# A nanobody against a PBCV-specific basic adaptor domain

The nanobody covers a surface of loops and helices on the PBCV-specific basic adaptor domain-containing protein of Phycodnaviridae. A glycine-containing loop bearing a tyrosine lies beside a helical patch of aromatic and charged side chains. All structures and binding effects described here are computed, and none has been measured.

Target sequence: MTTLYSMVVHLYKLKSGPKKFKAEFIDDKTKKKVKTVQFGARGYEDYTIHKDPERYRRYKDRHREKENWTRAGRHTAGFWSRWLLWSDPSFSKALKITEDKLGDKIVYKH

Starting nanobody: QVQLVESGGGLVQAGGSLRLSCAASGFTVRNYVNRWYRQAPGKEREWVAAIAAGTDRTYYADSVKGRFTISRDNAKNTVYLQMNSLKPEDTAVYYCNVLIDPYNDDDNQYWGQGTQVTVSA

Computed backbone of the complex, before any changes:
């Protein structure tokens, strides 16, 4: 399947402010920013930090029914937290998982 | 019921100090991220500081770093903002905030009523 448009997501780790990360959705053809999602409350440990399987299980149980974790939910903080911050204790593996669920390329901008 | 009650605001001369308190009930302050925000007249509410859930790690907006200190007293279930070297641009209503949802959803947060801080030139 070929599309006329694709998105590239620029992912930033924020140095200040109430959120740890920002995802900017860039239309690959026009190079215009289409949407911004900030996520990851500063001051909470996510799975990539605490690496605790029991906290991971409790996270999934609490959020499974109230958030959209499919591609359709990609413009919500819940989607990004689920896949980038709460899918694997390794950030690099979680990033690959997020890219797979997103279906768009992610460019991590340090 | 989650409640946050700020106190300690007032009028202070530039260069002075003020300590804000946020008495919390309905949750244990150590277990959640507690934050301070402020809103000057005609401006958007802005984040000032946060203290981590479960640790004493603190975070600050660039405009207050080195002058303000967020802390908490777990025995009193109270969060503080120590404000030193105050400037007229620090004049604002200061709000205490708790983020209950550890999964980064701002929709699950609670606010106090605010306390006015006025810094005269």

Numbering runs sequentially along each chain and follows no antibody scheme. At the start, all three of the binder's complementarity-determining regions (CDRs) meet the target loop around G43 and Y44, and CDR3 extends to the helical patch. Each variant carries one binder mutation and is compared with the parent, the best design so far.

## N to T at position 31

The binder's N31, in CDR1, only grazes target Y44. Threonine leaves predicted binding unchanged, and the parent stays. The new side chain is just as peripheral, which probably explains why one small polar residue can stand in for another.

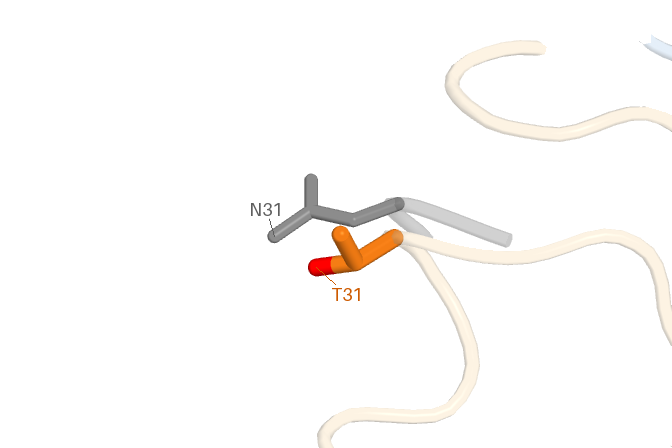
N to T at position 31, with no target residue near enough to draw; close-ups show the old side chain in gray, the new in orange and target residues in blue. Dashes in these pictures mark polar contacts in a single prediction; some don't hold up in repeat predictions, and the text doesn't count them.

## Y to D at position 32

Next along CDR1, Y32 rests against target Y44. Aspartate is predicted to impair binding and is not kept. It hardly reaches Y44, the backbone hydrogen bond from binder V33 to Y44 disappears, and binder N104 loses its packing against target A41. Removing the ring seems to disturb how neighboring residues sit.

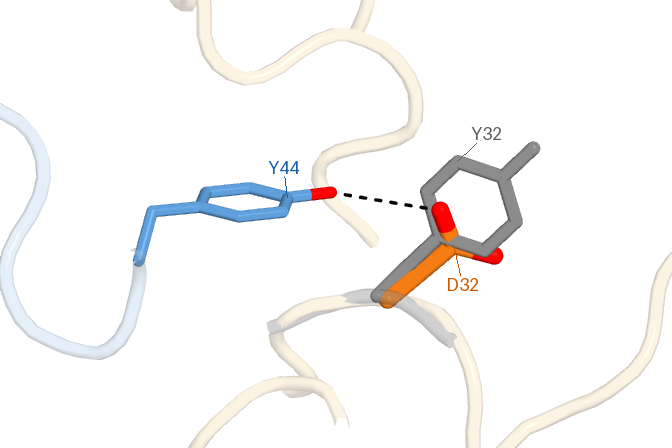
Y to D at position 32, beside target Y44.

## N to G at position 104

In CDR3, N104 lies against target F39, G40 and A41, and hydrogen-bonds to S81 and the A41 backbone. With glycine, predicted binding is improved, and this variant becomes the parent. G104 merely brushes target A41 and Y44, and binder Y103 stops packing against target H63. Lost contacts cannot explain the gain, but glycine's small size and backbone freedom may let the loop settle with less strain.

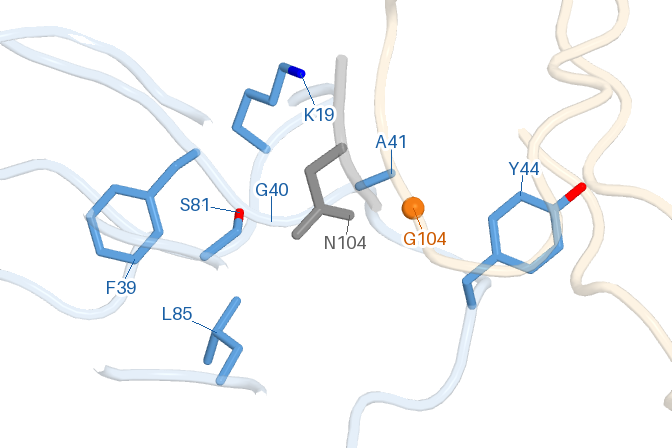
N to G at position 104, with target K19, F39, G40, A41, Y44, S81 and L85.

## Y to F at position 59

The binder's Y59, in CDR2, lies over target R42 and G43. Phenylalanine makes no appreciable difference to predicted binding, so tyrosine stays. F59 covers the same residues, suggesting that the ring provides the contact and the hydroxyl adds little.

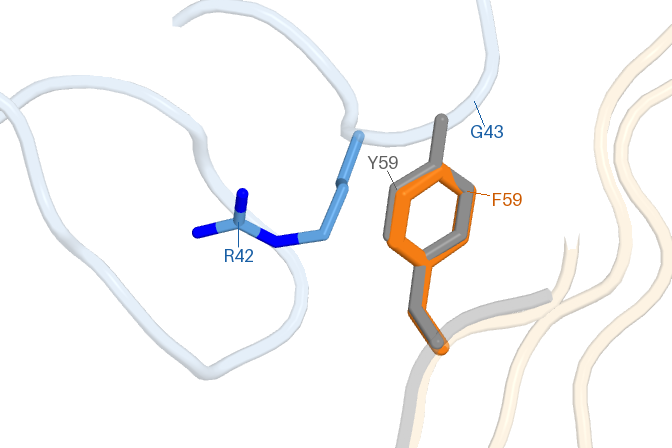
Y to F at position 59, against target R42 and G43.

## G to R at position 104

The parent's G104 makes only glancing contact with target A41 and Y44. Arginine is predicted to impair binding, and glycine is retained. R104 leans on target H63 and E67 and forms a salt bridge with E67. Binder Y103 regains H63, and binder D105 no longer sits near E67's like charge. These changes look favorable, so the cost may lie in loop shape, with glycine outperforming both asparagine and arginine.

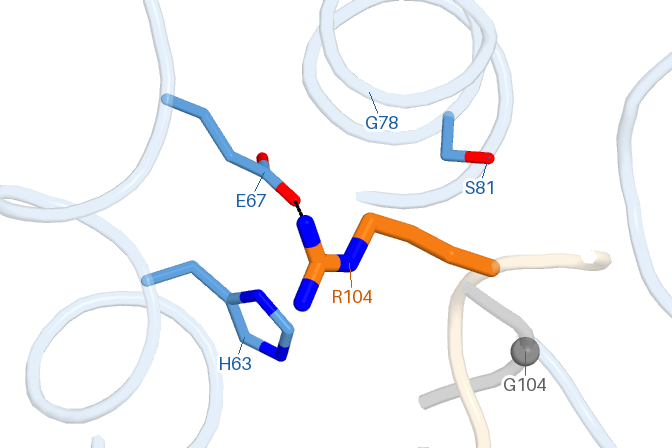
G to R at position 104, with the old binder laid onto the new pose, near target H63, E67, G78 and S81.

## Y to D at position 32 in the G104 parent

In this parent, Y32 has only marginal contact with target Y44. Predicted binding is reduced by aspartate, which is set aside. D32 is equally marginal, but the backbone hydrogen bond from binder V33 to Y44 is again lost. The tyrosine may matter more for supporting CDR1 than for touching the target.

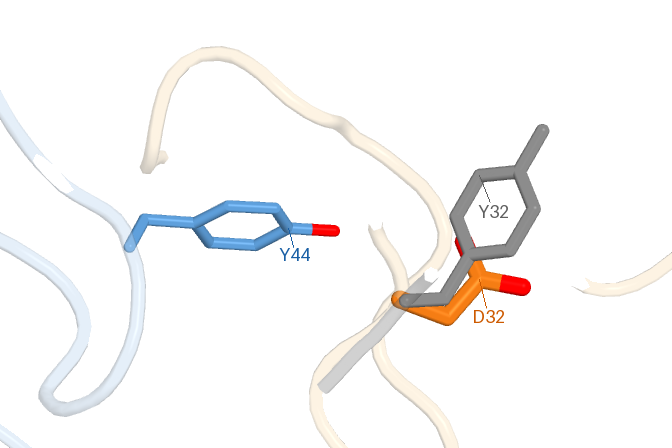
Y to D at position 32 in the G104 parent, beside target Y44.

## Y to G at position 32

This mutation removes the side chain of Y32, which skims target Y44. It is predicted to impair binding, and the parent stands. G32 scarcely meets Y44, and although binder I100 gains a backbone hydrogen bond to that residue, V33 loses its own. Since glycine and aspartate share this loss, the missing ring is a likelier cause than added charge.

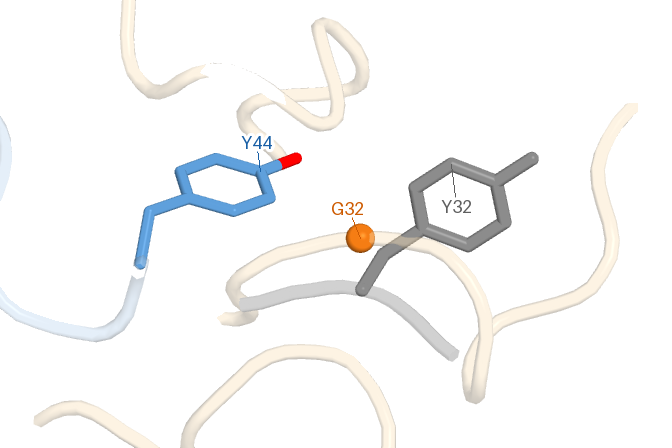
Y to G at position 32, beside target Y44.

## A to Y at position 52

The methyl group of A52, in CDR2, sits against target G43. With tyrosine, predicted binding is greatly reduced, and the mutation is dropped. The complex cannot be modelled reliably, so no new contacts can be assigned. A glycine lets a partner approach its backbone closely, and a large ring probably cannot fit into that narrow space.

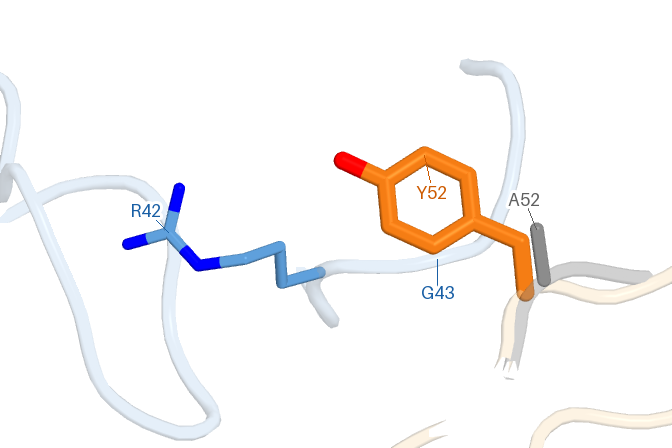
A to Y at position 52, near target R42 and G43.

## L to W at position 99

In CDR3, L99 touches target Y44 and hydrogen-bonds to it through its own backbone. Tryptophan is predicted to impair binding, so leucine remains. W99 preserves the hydrogen bond but lies against target K19 and A41 instead of Y44. Leucine's more compact hydrophobic shape seems the better match for the tyrosine.

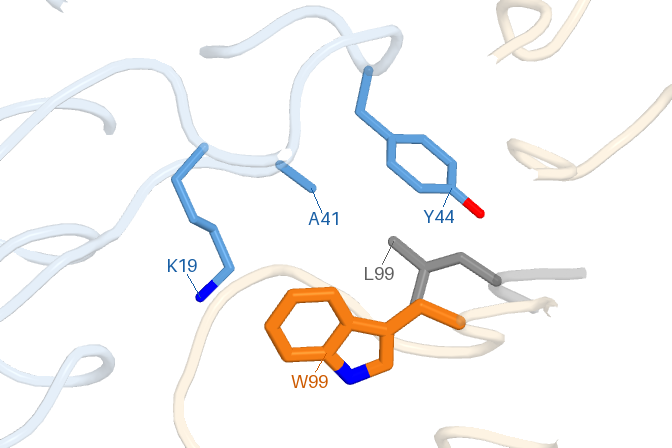
L to W at position 99, with target K19, A41 and Y44.

## D to S at position 105

The negative charge of CDR3 residue D105 lies close to that of target E67. After mutation to serine, predicted binding is unchanged, as is the parent. S105 lightly touches target H63 and E67, and binder Y103 recovers its contact with H63. The repulsion may be mild, perhaps because water screens it.

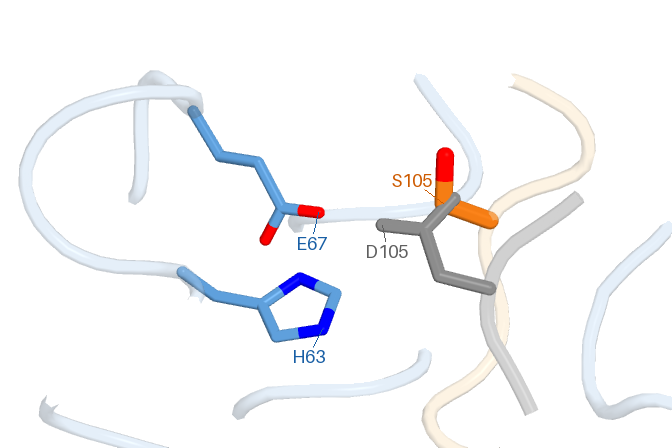
D to S at position 105, near target H63 and E67.

## P to G at position 102

P102, in CDR3, presses its ring against target Y44. Glycine is predicted to improve binding and is carried forward alongside G104. G102 forms a backbone-to-backbone hydrogen bond with target A41, while binder Y103 gains hydrogen bonds to the backbone of target E45 and D46. Proline restricts the chain and lacks an amide hydrogen, so glycine probably frees the loop to pair with the target's main chain.

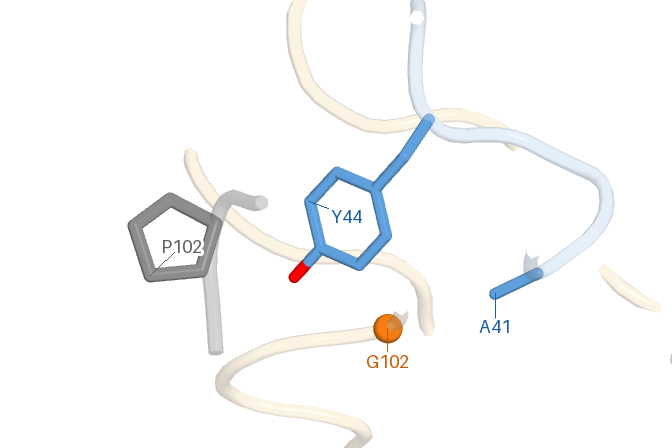
P to G at position 102, with the old binder laid onto the new pose, beside target A41 and Y44.

## Y to F at position 59 in the G102 parent

With CDR3 altered, binder Y59 still covers target R42 and G43. Phenylalanine leaves predicted binding about level and is not adopted. It keeps the same contacts, so the hydroxyl appears dispensable in this parent too.

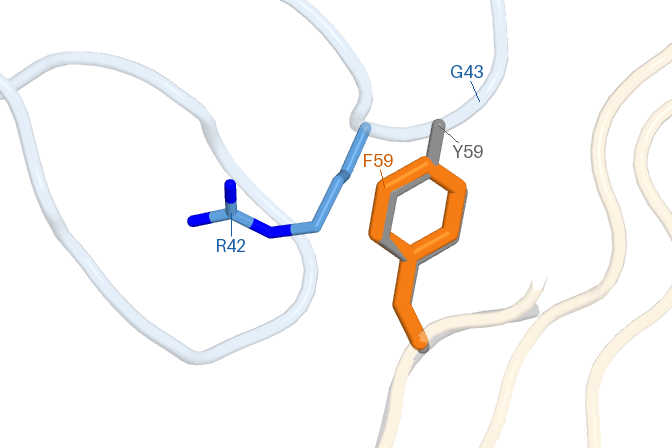
Y to F at position 59 in the G102 parent, against target R42 and G43.

## D to N at position 101

D101, in CDR3, forms a salt bridge with target R62 and a hydrogen bond to H63. Predicted binding is reduced with asparagine, so aspartate stays. N101 touches R62 but makes neither bond. Binder G102 loses its hydrogen bond to target A41, and binder Y103 leaves target K20 and G40 while gaining R62; binder D105 picks up target A77. As asparagine is similar in size but neutral, the charge probably anchors the loop.

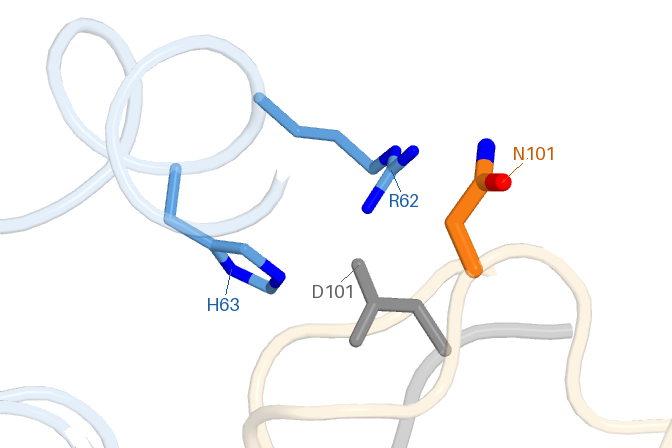
D to N at position 101, facing target R62 and H63.

## G to I at position 102

The parent's G102 pairs its backbone with that of target A41. Isoleucine is predicted to impair binding severely and is discarded. I102 rests on target Y44, as proline did, and the bond to A41 is gone. Binder Y103 also loses its contact with target G40 and its hydrogen bonds to K20 and the Y44 backbone. A side chain here seems to hold the loop away from the target's main chain.

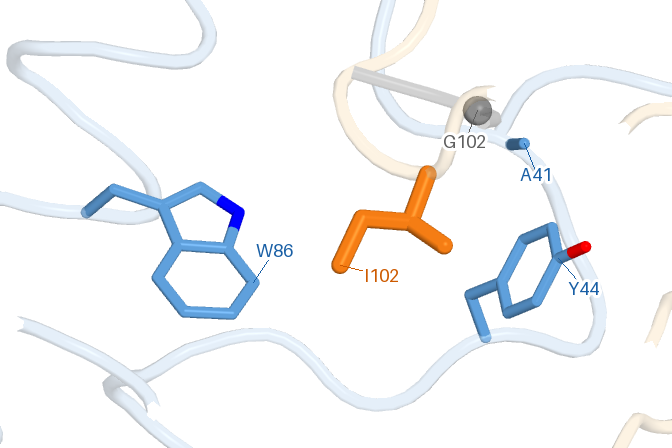
G to I at position 102, with target A41, Y44 and W86.

## Y to H at position 103

Y103, in CDR3, nestles among target G40, Y44, E45, D46, Y59, S81, L85 and W86, hydrogen-bonding to K20 and the backbone of Y44, E45 and D46. Histidine is predicted to improve binding, giving a new parent. H103 sits against target Y44, Y59 and W86, and its backbone hydrogen-bonds to S81. The smaller ring may fit this aromatic pocket more comfortably, though the contacts alone do not account for the gain.

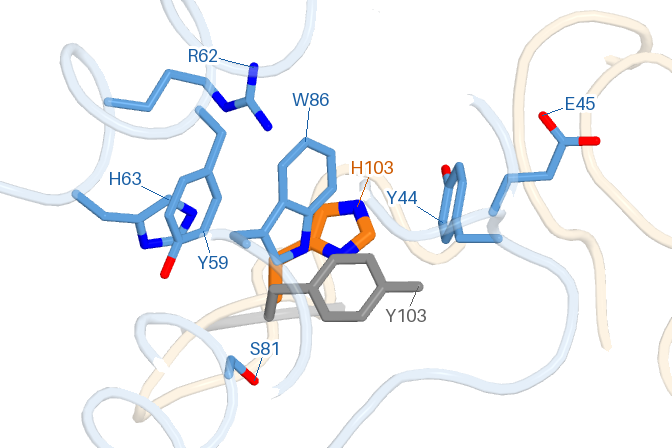
Y to H at position 103, among target Y44, E45, Y59, R62, H63, S81 and W86.

## V to F at position 33

V33, in CDR1, fits against target G43 and Y44, and its backbone hydrogen-bonds to Y44. Predicted binding is sharply reduced with phenylalanine, and valine is kept. No trustworthy binding arrangement emerges for this variant. The ring is probably too large for a place where the chains approach so closely.

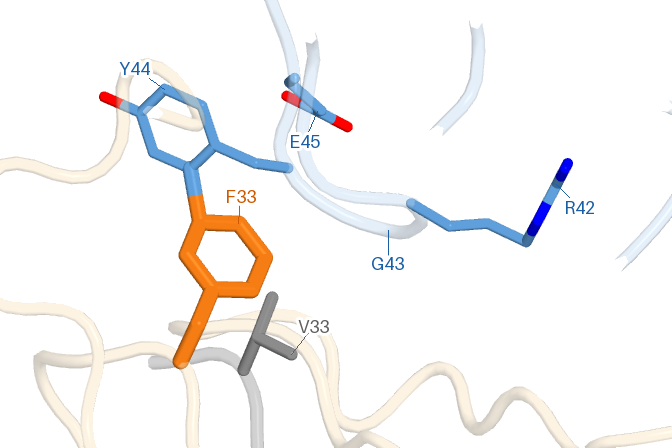
V to F at position 33, near target R42, G43, Y44 and E45.

## D to Q at position 105

D105 now hydrogen-bonds to target T76 and the G78 backbone. It also lies against E67, bonding to it through its own backbone despite their like charges. With glutamine, predicted binding is essentially unchanged, and the parent is retained. Q105 keeps the bonds to E67 and T76, lies against both, and sheds the repulsion along with the bond to G78. Together with serine, this suggests a position tolerant of different polar residues.

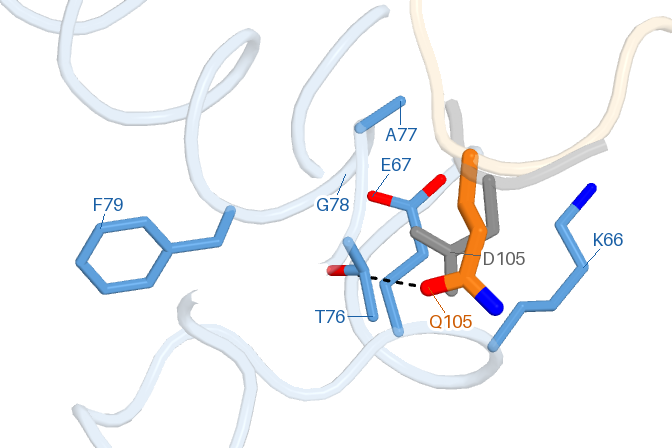
D to Q at position 105, with target K66, E67, T76, A77, G78 and F79.

## V to I at position 33

This mutation adds a single carbon to V33, which contacts target G43 and Y44 and makes a backbone hydrogen bond to Y44. Predicted binding is greatly reduced, so the parent stays. I33 still touches both residues, but binder positions 33, 99 and 100 all lose their backbone hydrogen bonds to Y44, and L99 loses its packing there.

New contacts from binder D101, H103 and G104 to target K66, H63 and K19, respectively, do not compensate. As with phenylalanine, extra bulk appears to pry apart a tight fit.

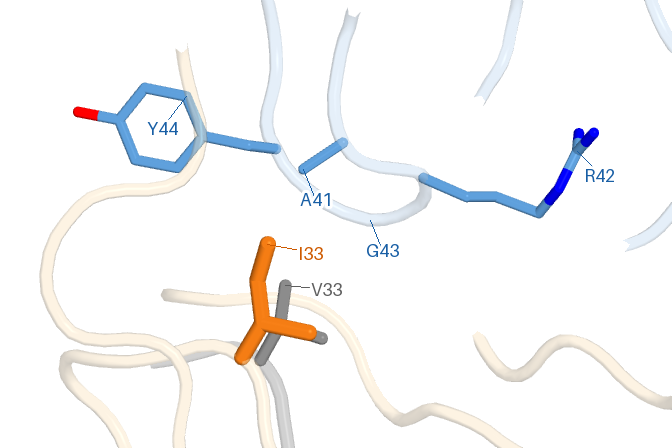
V to I at position 33, with target A41, R42, G43 and Y44.

## The resulting design

The best design carries three CDR3 mutations: N to G at position 104, P to G at position 102 and Y to H at position 103. Its predicted binding is greatly improved over the start, and its interface is modelled with confidence.

Final nanobody: QVQLVESGGGLVQAGGSLRLSCAASGFTVRNYVNRWYRQAPGKEREWVAAIAAGTDRTYYADSVKGRFTISRDNAKNTVYLQMNSLKPEDTAVYYCNVLIDGHGDDDNQYWGQGTQVTVSA

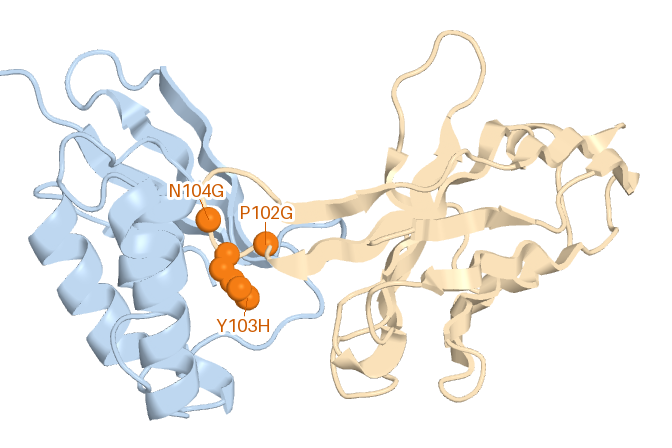
The whole final complex, with the target in pale blue, the binder in pale orange and side chains that differ from the start as orange spheres.

## What this target wants from a binder

The predictions favor a close fit around target G43 and Y44, held by backbone hydrogen bonds from binder V33, A53, L99 and I100. They favor valine at position 33, alanine at 52 and leucine at 99, with Y32 as a likely support for CDR1. Either tyrosine or phenylalanine serves at binder position 59.

In CDR3, the predictions favor a negative charge at 101 facing target R62 and H63, and histidine at 103 among target Y44, Y59 and W86, flanked by glycines at 102 and 104. Positions 31 and 105 accept the polar alternatives tried. Binder W47 against target G17 and P18, and a salt bridge from binder D107 to target K19, complete the modelled interface but were not varied.

The changes to avoid, according to the predictions, are added bulk at 33, 52 or 99, removal of the ring at 32, loss of the charge at 101, and side chains in place of the glycines at 102 and 104, even one that offers a new salt bridge.